# Mutating a minibinder against a Solibacillus leucine-rich protein

The surface covered by the binder was a largely hydrophobic, helical patch, bordered by charged residues, on a leucine-rich protein from Solibacillus. All structures and binding effects described here were inferred by computation, not observed in experiments.

Target sequence, possibly a single domain: MQLAQLFPSLKRHSTYPITHNSATTIFFDSAGACWYEIAKSEITERDALMLKHFYQECSEQMDPWLLLLTQGVVPKPTNYSPIRILQYYITNGAGQLKYAIELFFMNDAYLLEAAPHTFWIILFKDYTREELEGFMAILENDFYLHGQLFIGQLLPVSEMLHHSFLTEQKIFQSIFERQHQTIYTFSESFLTLLPLHLTMPLQQYLQHTLFNSLNDEMITTITALFSHNGNMSSAAKELHIHRNTLLYRTQRYFEDTTLDLKRSDDLLLANLAALLYKLTKYPL

Starting minibinder, 93 residues: MKLTKEELREEARKLIRENIKGSDEDKLEAGMFGLILIHFAERDEDAREEYLEIVDDLLKGRISLEEAKRRAYEVREKYAEKKGRSSRFFRRR

The two are predicted to dock like this:
């Protein structure tokens, strides 16, 4: 059933109707990336409850930060420092989440409800991963709110920001479908997904030349070395093995592949192959 | 009588549980802010007592939520200045 059949005054907009009059109400359809303008006289209280279930009701003027994130319209005044955008998906307690965000971040963040269970948090001040983990722990343990957080990159505030944010949204959607973690960073998600965006010839090359030297033990070894920037001592400590055992594993890998895991290029390539291996052996 | 940090935490949790379904939004927000300020107190020993004083005043209703927010922001800025503003945040312009 088309919404226009229920509300004859309905106007559909591909951009927010900045000049709409006060006799209408605006609803945002995030799935359709559009706005519906409906005369208030046609909307009963029951209709309003139904519409709020499917769409986000907008104020008389569209939020300037929403315009920045979706259309690249820079808010005035235009002298902003770069911002970071968090994407938060939650299954319950949306009202409580709003309060928790506003109280935790105070004046240093701005909350947007992009869809019923999807929130965008614009950070005007930097926070460490540990601070954001603390925030998530408070939500889970004290407010009984469960969700997934994507930590974006620091983005310049410009007309091009919305292109970068769209890319971050696609990355979060892709990693969300493949993994079940509480917190995702841009760099971890980008790297995890990168092998899927190699051309088929490059994927087949990695499969044919490097997969035979991979097993669970070698994958954990490469992963630990990569996360410790190639430092043998700290990687061995994470793996709970002696440094000599780690050295033996890297020497065996070199004998099988000629990749020297002490070289940054070789370690990066080995890690990329290990990621592709995991994605092809353990699909979603 | 002053409550311990853990007694304040339990009092804040009680306010949240009693008001989580929207029966008193002011009490819900006070409980939430109380827990957040206790979290800040745990991460900054120098500021700990000042944060906990705000929690006690807020949860006992001696100050409003807006006054608690104002006092908490002042505490955070005071101790950020003493630490050169780099202790808890990325260095940004």

Binder helix 2 lay across the patch, against target Y99, L103, F104, I138 and F143. From helices 1 and 4, binder R13 and R76 reached target D142 and D108, respectively. Each step mutated the parent sequence, meaning the best design up to that point.

Step 1. L35->F with R88->L was expected to reduce affinity. Binder L35, on helix 2, had rested against target D142, while R88, in the C-terminal loop, had no regular partner. The variant could not be placed reliably. A phenyl ring may have been too bulky beside D142, but neither mutation was tested alone.

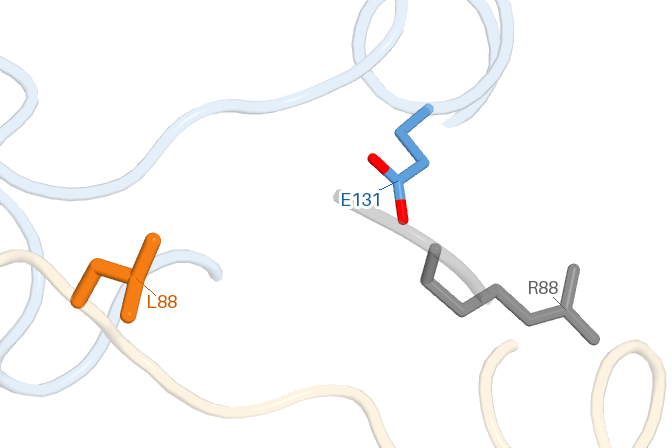
R88->L near target E131, with the variant laid onto the parent's pose, the old side chain gray, the new one orange and the target residue blue. In every panel, a dashed line is a polar contact in that particular model; the text follows the consensus of the predictions, so the two can differ.

Step 2. E29->D was predicted to be harmful. Binder E29, on helix 2, had leaned on target Y99, and the mutation left the binding mode uncertain. Aspartate keeps the charge but is one methylene shorter, suggesting that reach toward the ring mattered.

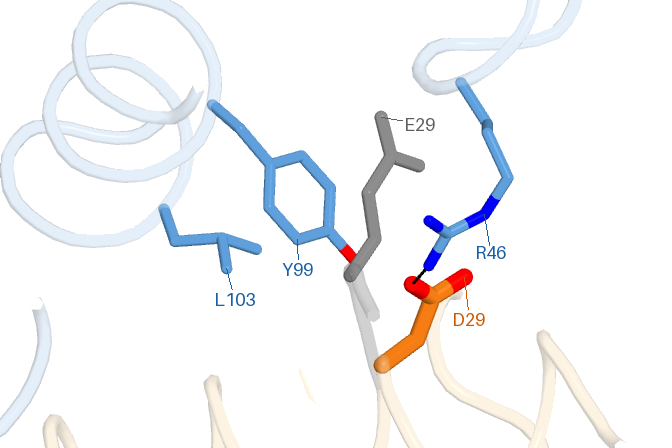
E29->D with target R46, Y99 and L103.

Step 3. F33->L with R76->E was predicted to be severely damaging. Binder F33, on helix 2, had covered target L103 and M106, and R76 had formed a salt bridge with target D108. No dependable complex emerged. Reduced hydrophobic coverage, an acid facing another acid, or both could have been responsible.

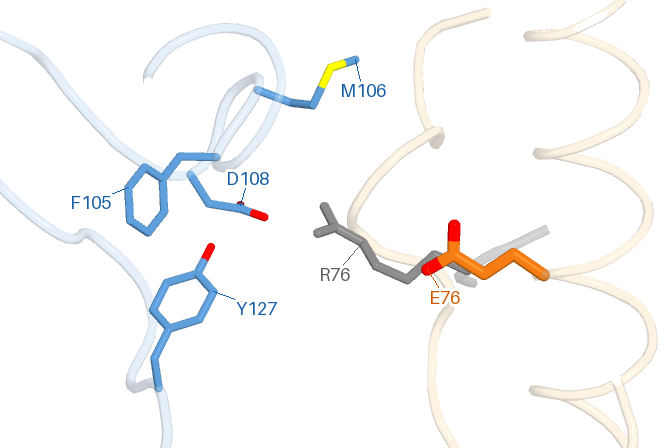
R76->E with target F105, M106, D108 and Y127.

Step 4. I36->L made the design much less likely to bind, by the model. Binder I36, on helix 2, had sat against target L103 and F104, whereas the variant had no clear placement. Since leucine is similarly large and hydrophobic, the fit probably depended on where the side chain branched.

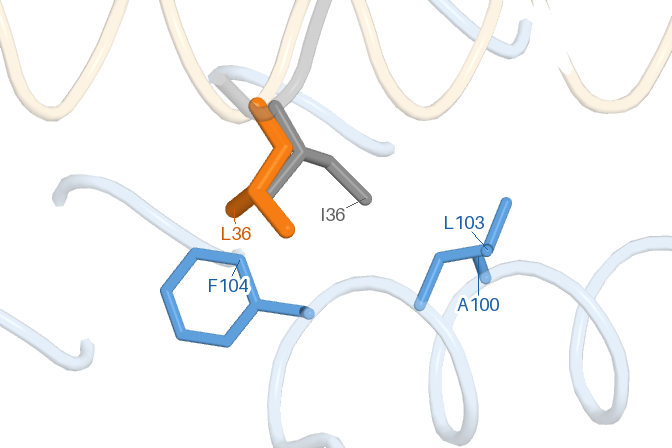
I36->L with target A100, L103 and F104.

Step 5. R13->A was expected to hurt. Binder R13 had paired with target D142, a salt bridge that alanine cannot make. The variant's position was unresolved, consistent with this charge pair helping to anchor helix 1.

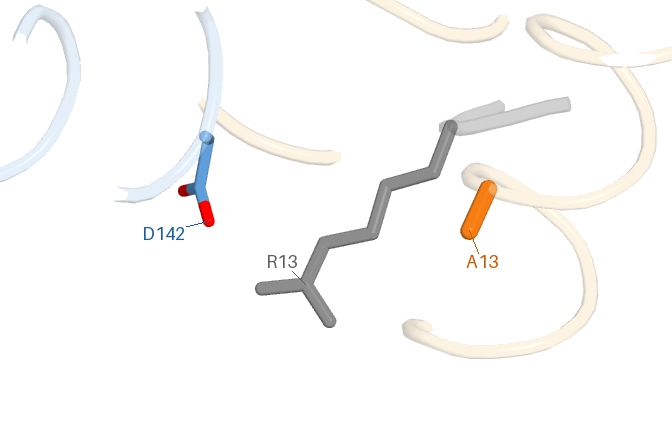
R13->A with target D142.

Step 6. L35->Y with F90->Q was predicted to be damaging. Binder L35 had touched target D142, and F90, in the C-terminal loop, had touched target D126. The new contacts could not be established. Both aromatic replacements of L35 had now fared poorly, hinting at crowding, although each came with a loop mutation.

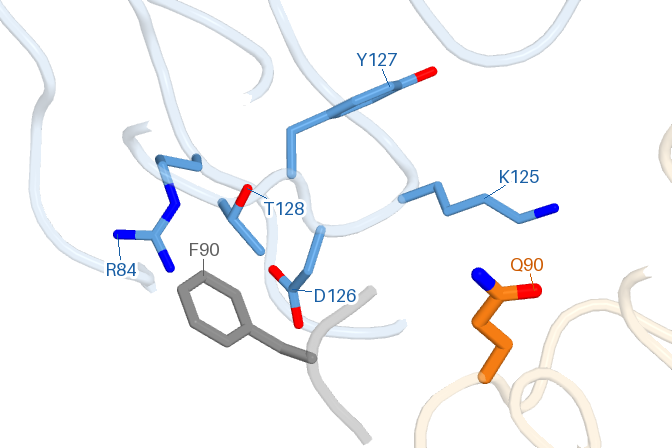
F90->Q laid onto the parent's pose, with target R84, K125, D126, Y127 and T128.

Step 7. M32->Q was expected to reduce affinity. Binder M32, on helix 2, had nestled among target Q96, Y99 and F143, and the variant did not dock convincingly. Glutamine has a similar length, but its polar amide was presumably a poorer neighbour for the aromatic rings.

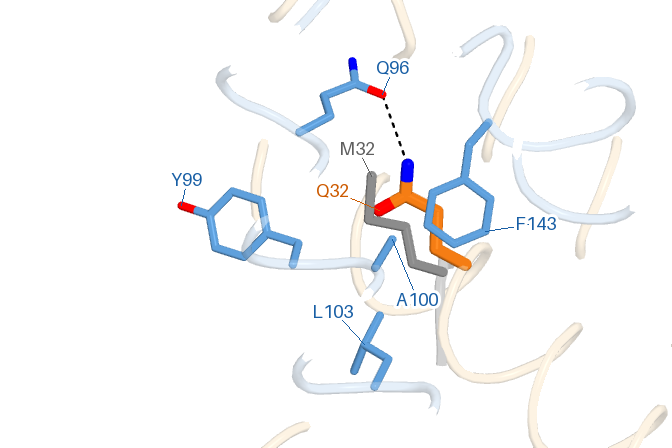
M32->Q with target Q96, Y99, A100, L103 and F143.

Step 8. R76->Y was predicted to be very harmful. Tyrosine could not reproduce the salt bridge to target D108, and no trustworthy arrangement was found. Together with step 3, this suggested that the site favoured a long, positively charged side chain.

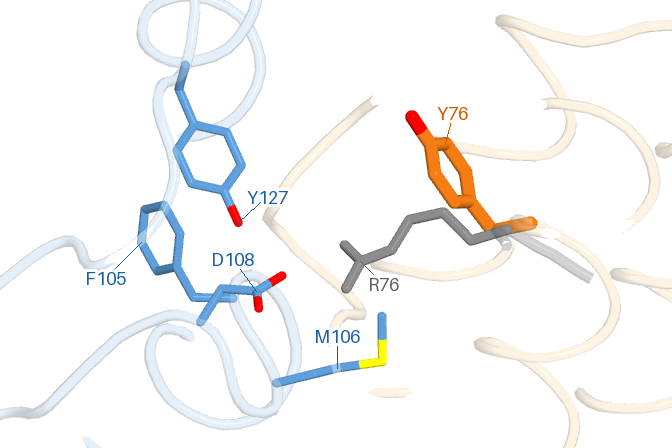
R76->Y laid onto the parent's pose, with target F105, M106, D108 and Y127.

Step 9. M32->V with F89->I left the design less likely to bind, by the model. Binder F89, in the C-terminal loop, had no consistent contact at this stage, and the variant's geometry was uncertain. Valine may have been too short to span target Q96, Y99 and F143 as methionine had, though the two mutations could not be separated.

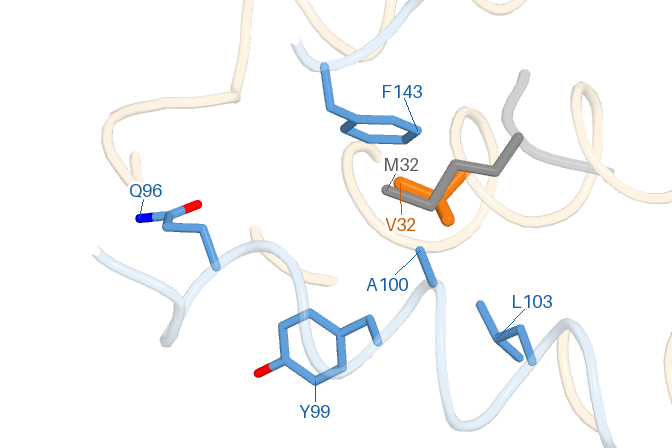
M32->V with target Q96, Y99, A100, L103 and F143.

Step 10. F40->L with R88->F was expected to hurt. Binder F40, on helix 2, had met target F104, while R88 had no lasting contact. The variant found no reliable fit. Losing a contact between aromatic rings was a plausible cause, but the loop mutation might also have contributed. The starting design remained the parent sequence.

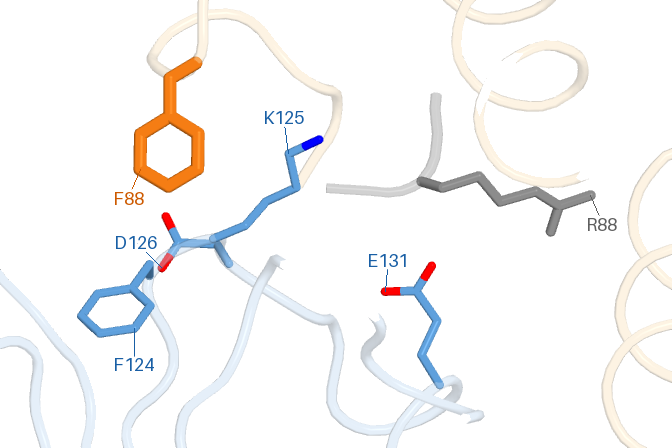
R88->F laid onto the parent's pose, with target F124, K125, D126 and E131.

Step 11. D46->E with E81->K was predicted to be helpful, and both mutations entered the parent sequence. These binder positions, on helices 3 and 4, made no persistent target contact before or after. Elsewhere, binder R76 was no longer close to the like charge of target K125, but binder E77 now lay near the like charge of target D108. These mixed changes did not clearly explain the gain.

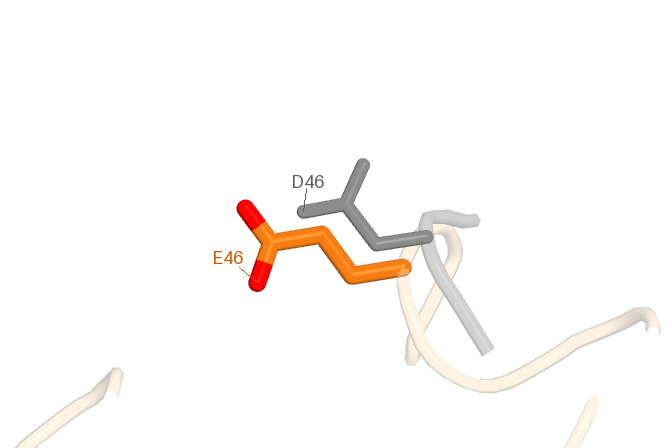
D46->E, with no target residue close enough to draw.

Step 12. M32->N was expected to reduce affinity sharply and was discarded. In the updated parent sequence, M32 had contacted target A100 as well as Q96, Y99 and F143, while the variant's interface was undefined. Asparagine is both shorter and more polar, so it may have combined the drawbacks of valine and glutamine.

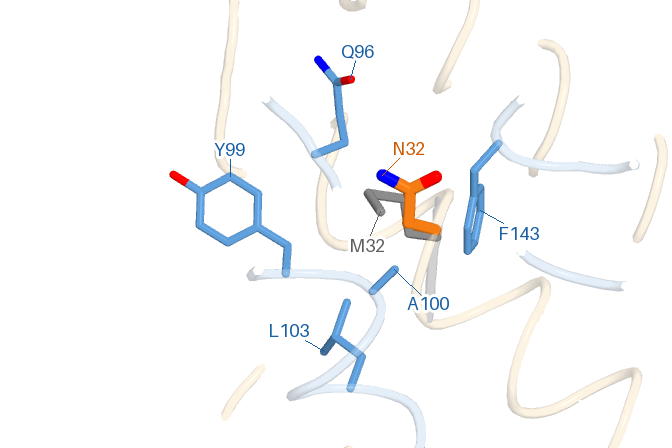
M32->N laid onto the parent's pose, with target Q96, Y99, A100, L103 and F143.

Step 13. F90->Y was predicted to be advantageous and was carried forward. Binder F90 had by then lain against target R84, Y127, T128, L132 and I151, yet Y90 held no stable target contact. The added hydroxyl may have favoured a different loop arrangement, but the contacts at this position did not account for the improvement.

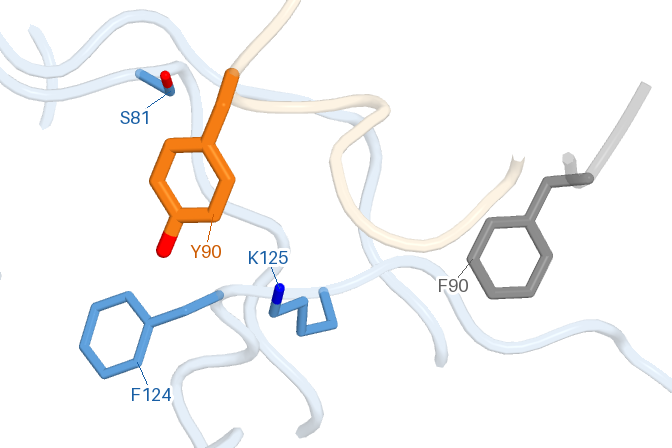
F90->Y, with the old binder laid onto the new pose beside target S81, F124 and K125.

Step 14. E29->K was expected to enhance affinity greatly and joined the parent sequence. Binder K29 lay against target Y99, just as E29 had, with no new salt bridge to explain the gain. Lysine's longer hydrocarbon stem or its positive charge may have suited the aromatic ring better. An advantage from length would also fit the poor result with aspartate.

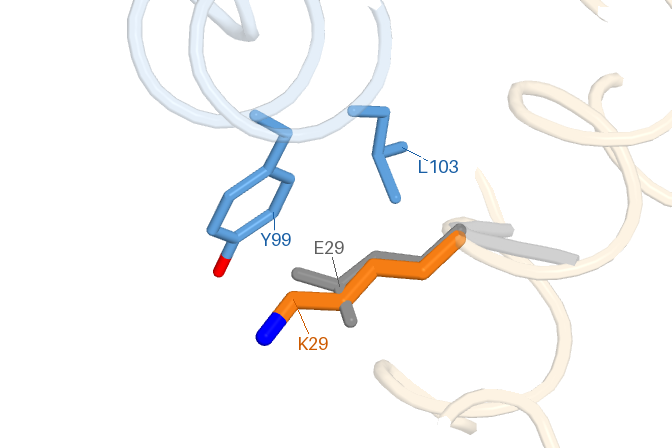
E29->K with target Y99 and L103.

Step 15. I36->Q with F89->E was predicted to be highly damaging, so the parent sequence was kept. Binder I36 had been surrounded by target L103, F104, I138 and F143, and F89 had by now settled against target R84, L123, K125, D126 and L154. The variant could not be positioned with confidence. Either mutation could have put a polar group where hydrophobic packing was preferred.

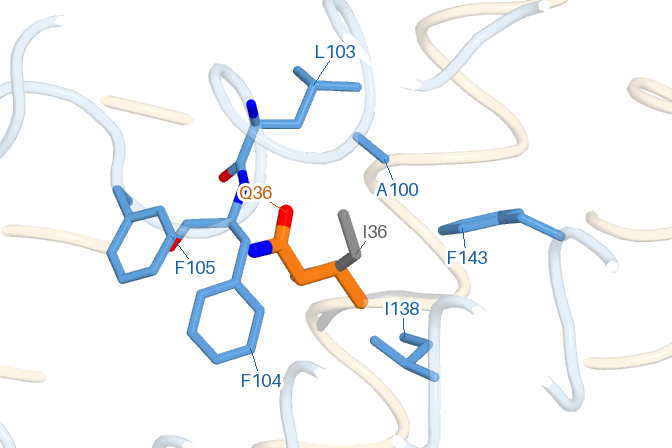
I36->Q laid onto the parent's pose, with target A100, L103, F104, F105, I138 and F143.

The best design came from step 14 and carried E29->K, D46->E, E81->K and F90->Y. It had a confidently modelled interface and was predicted to be far more likely to bind than the start.

Final sequence: MKLTKEELREEARKLIRENIKGSDEDKLKAGMFGLILIHFAERDEEAREEYLEIVDDLLKGRISLEEAKRRAYEVREKYAKKKGRSSRFYRRR

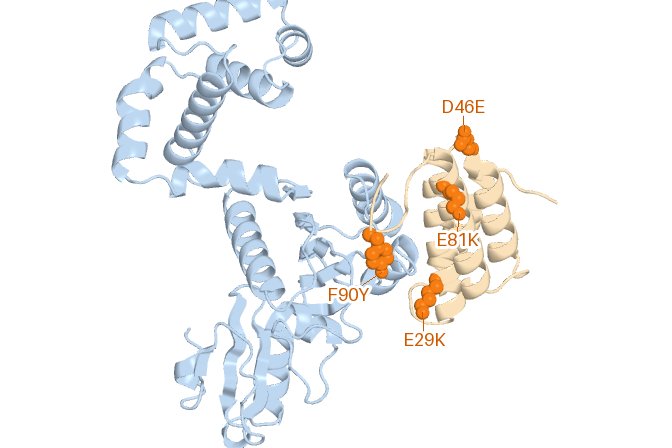
The whole final complex, with the target pale blue, the binder pale orange and the side chains that differ from the start as orange spheres.

Against this target, the predictions favoured a closely fitted hydrophobic face on binder helix 2. The clearest preferences were a long, nonpolar M32 against target Y99 and F143, and a beta-branched I36 against target L103 and F104. Binder F33, L35 and F40 extended that face, although they were only mutated in pairs with other positions. At binder position 29, beside target Y99, lysine was preferred to either acid.

Around this core, the predictions favoured arginines at binder positions 13 and 76, paired with target D142 and D108. In the final binder loop, F89 supplied packing and R85 bridged to target E131, neither tested in isolation, while tyrosine was preferred at position 90 despite lacking a regular partner. The changes to avoid, by the model, were removing either anchoring arginine, shortening position 29, making position 32 shorter or polar, and altering the shape of I36, even to leucine.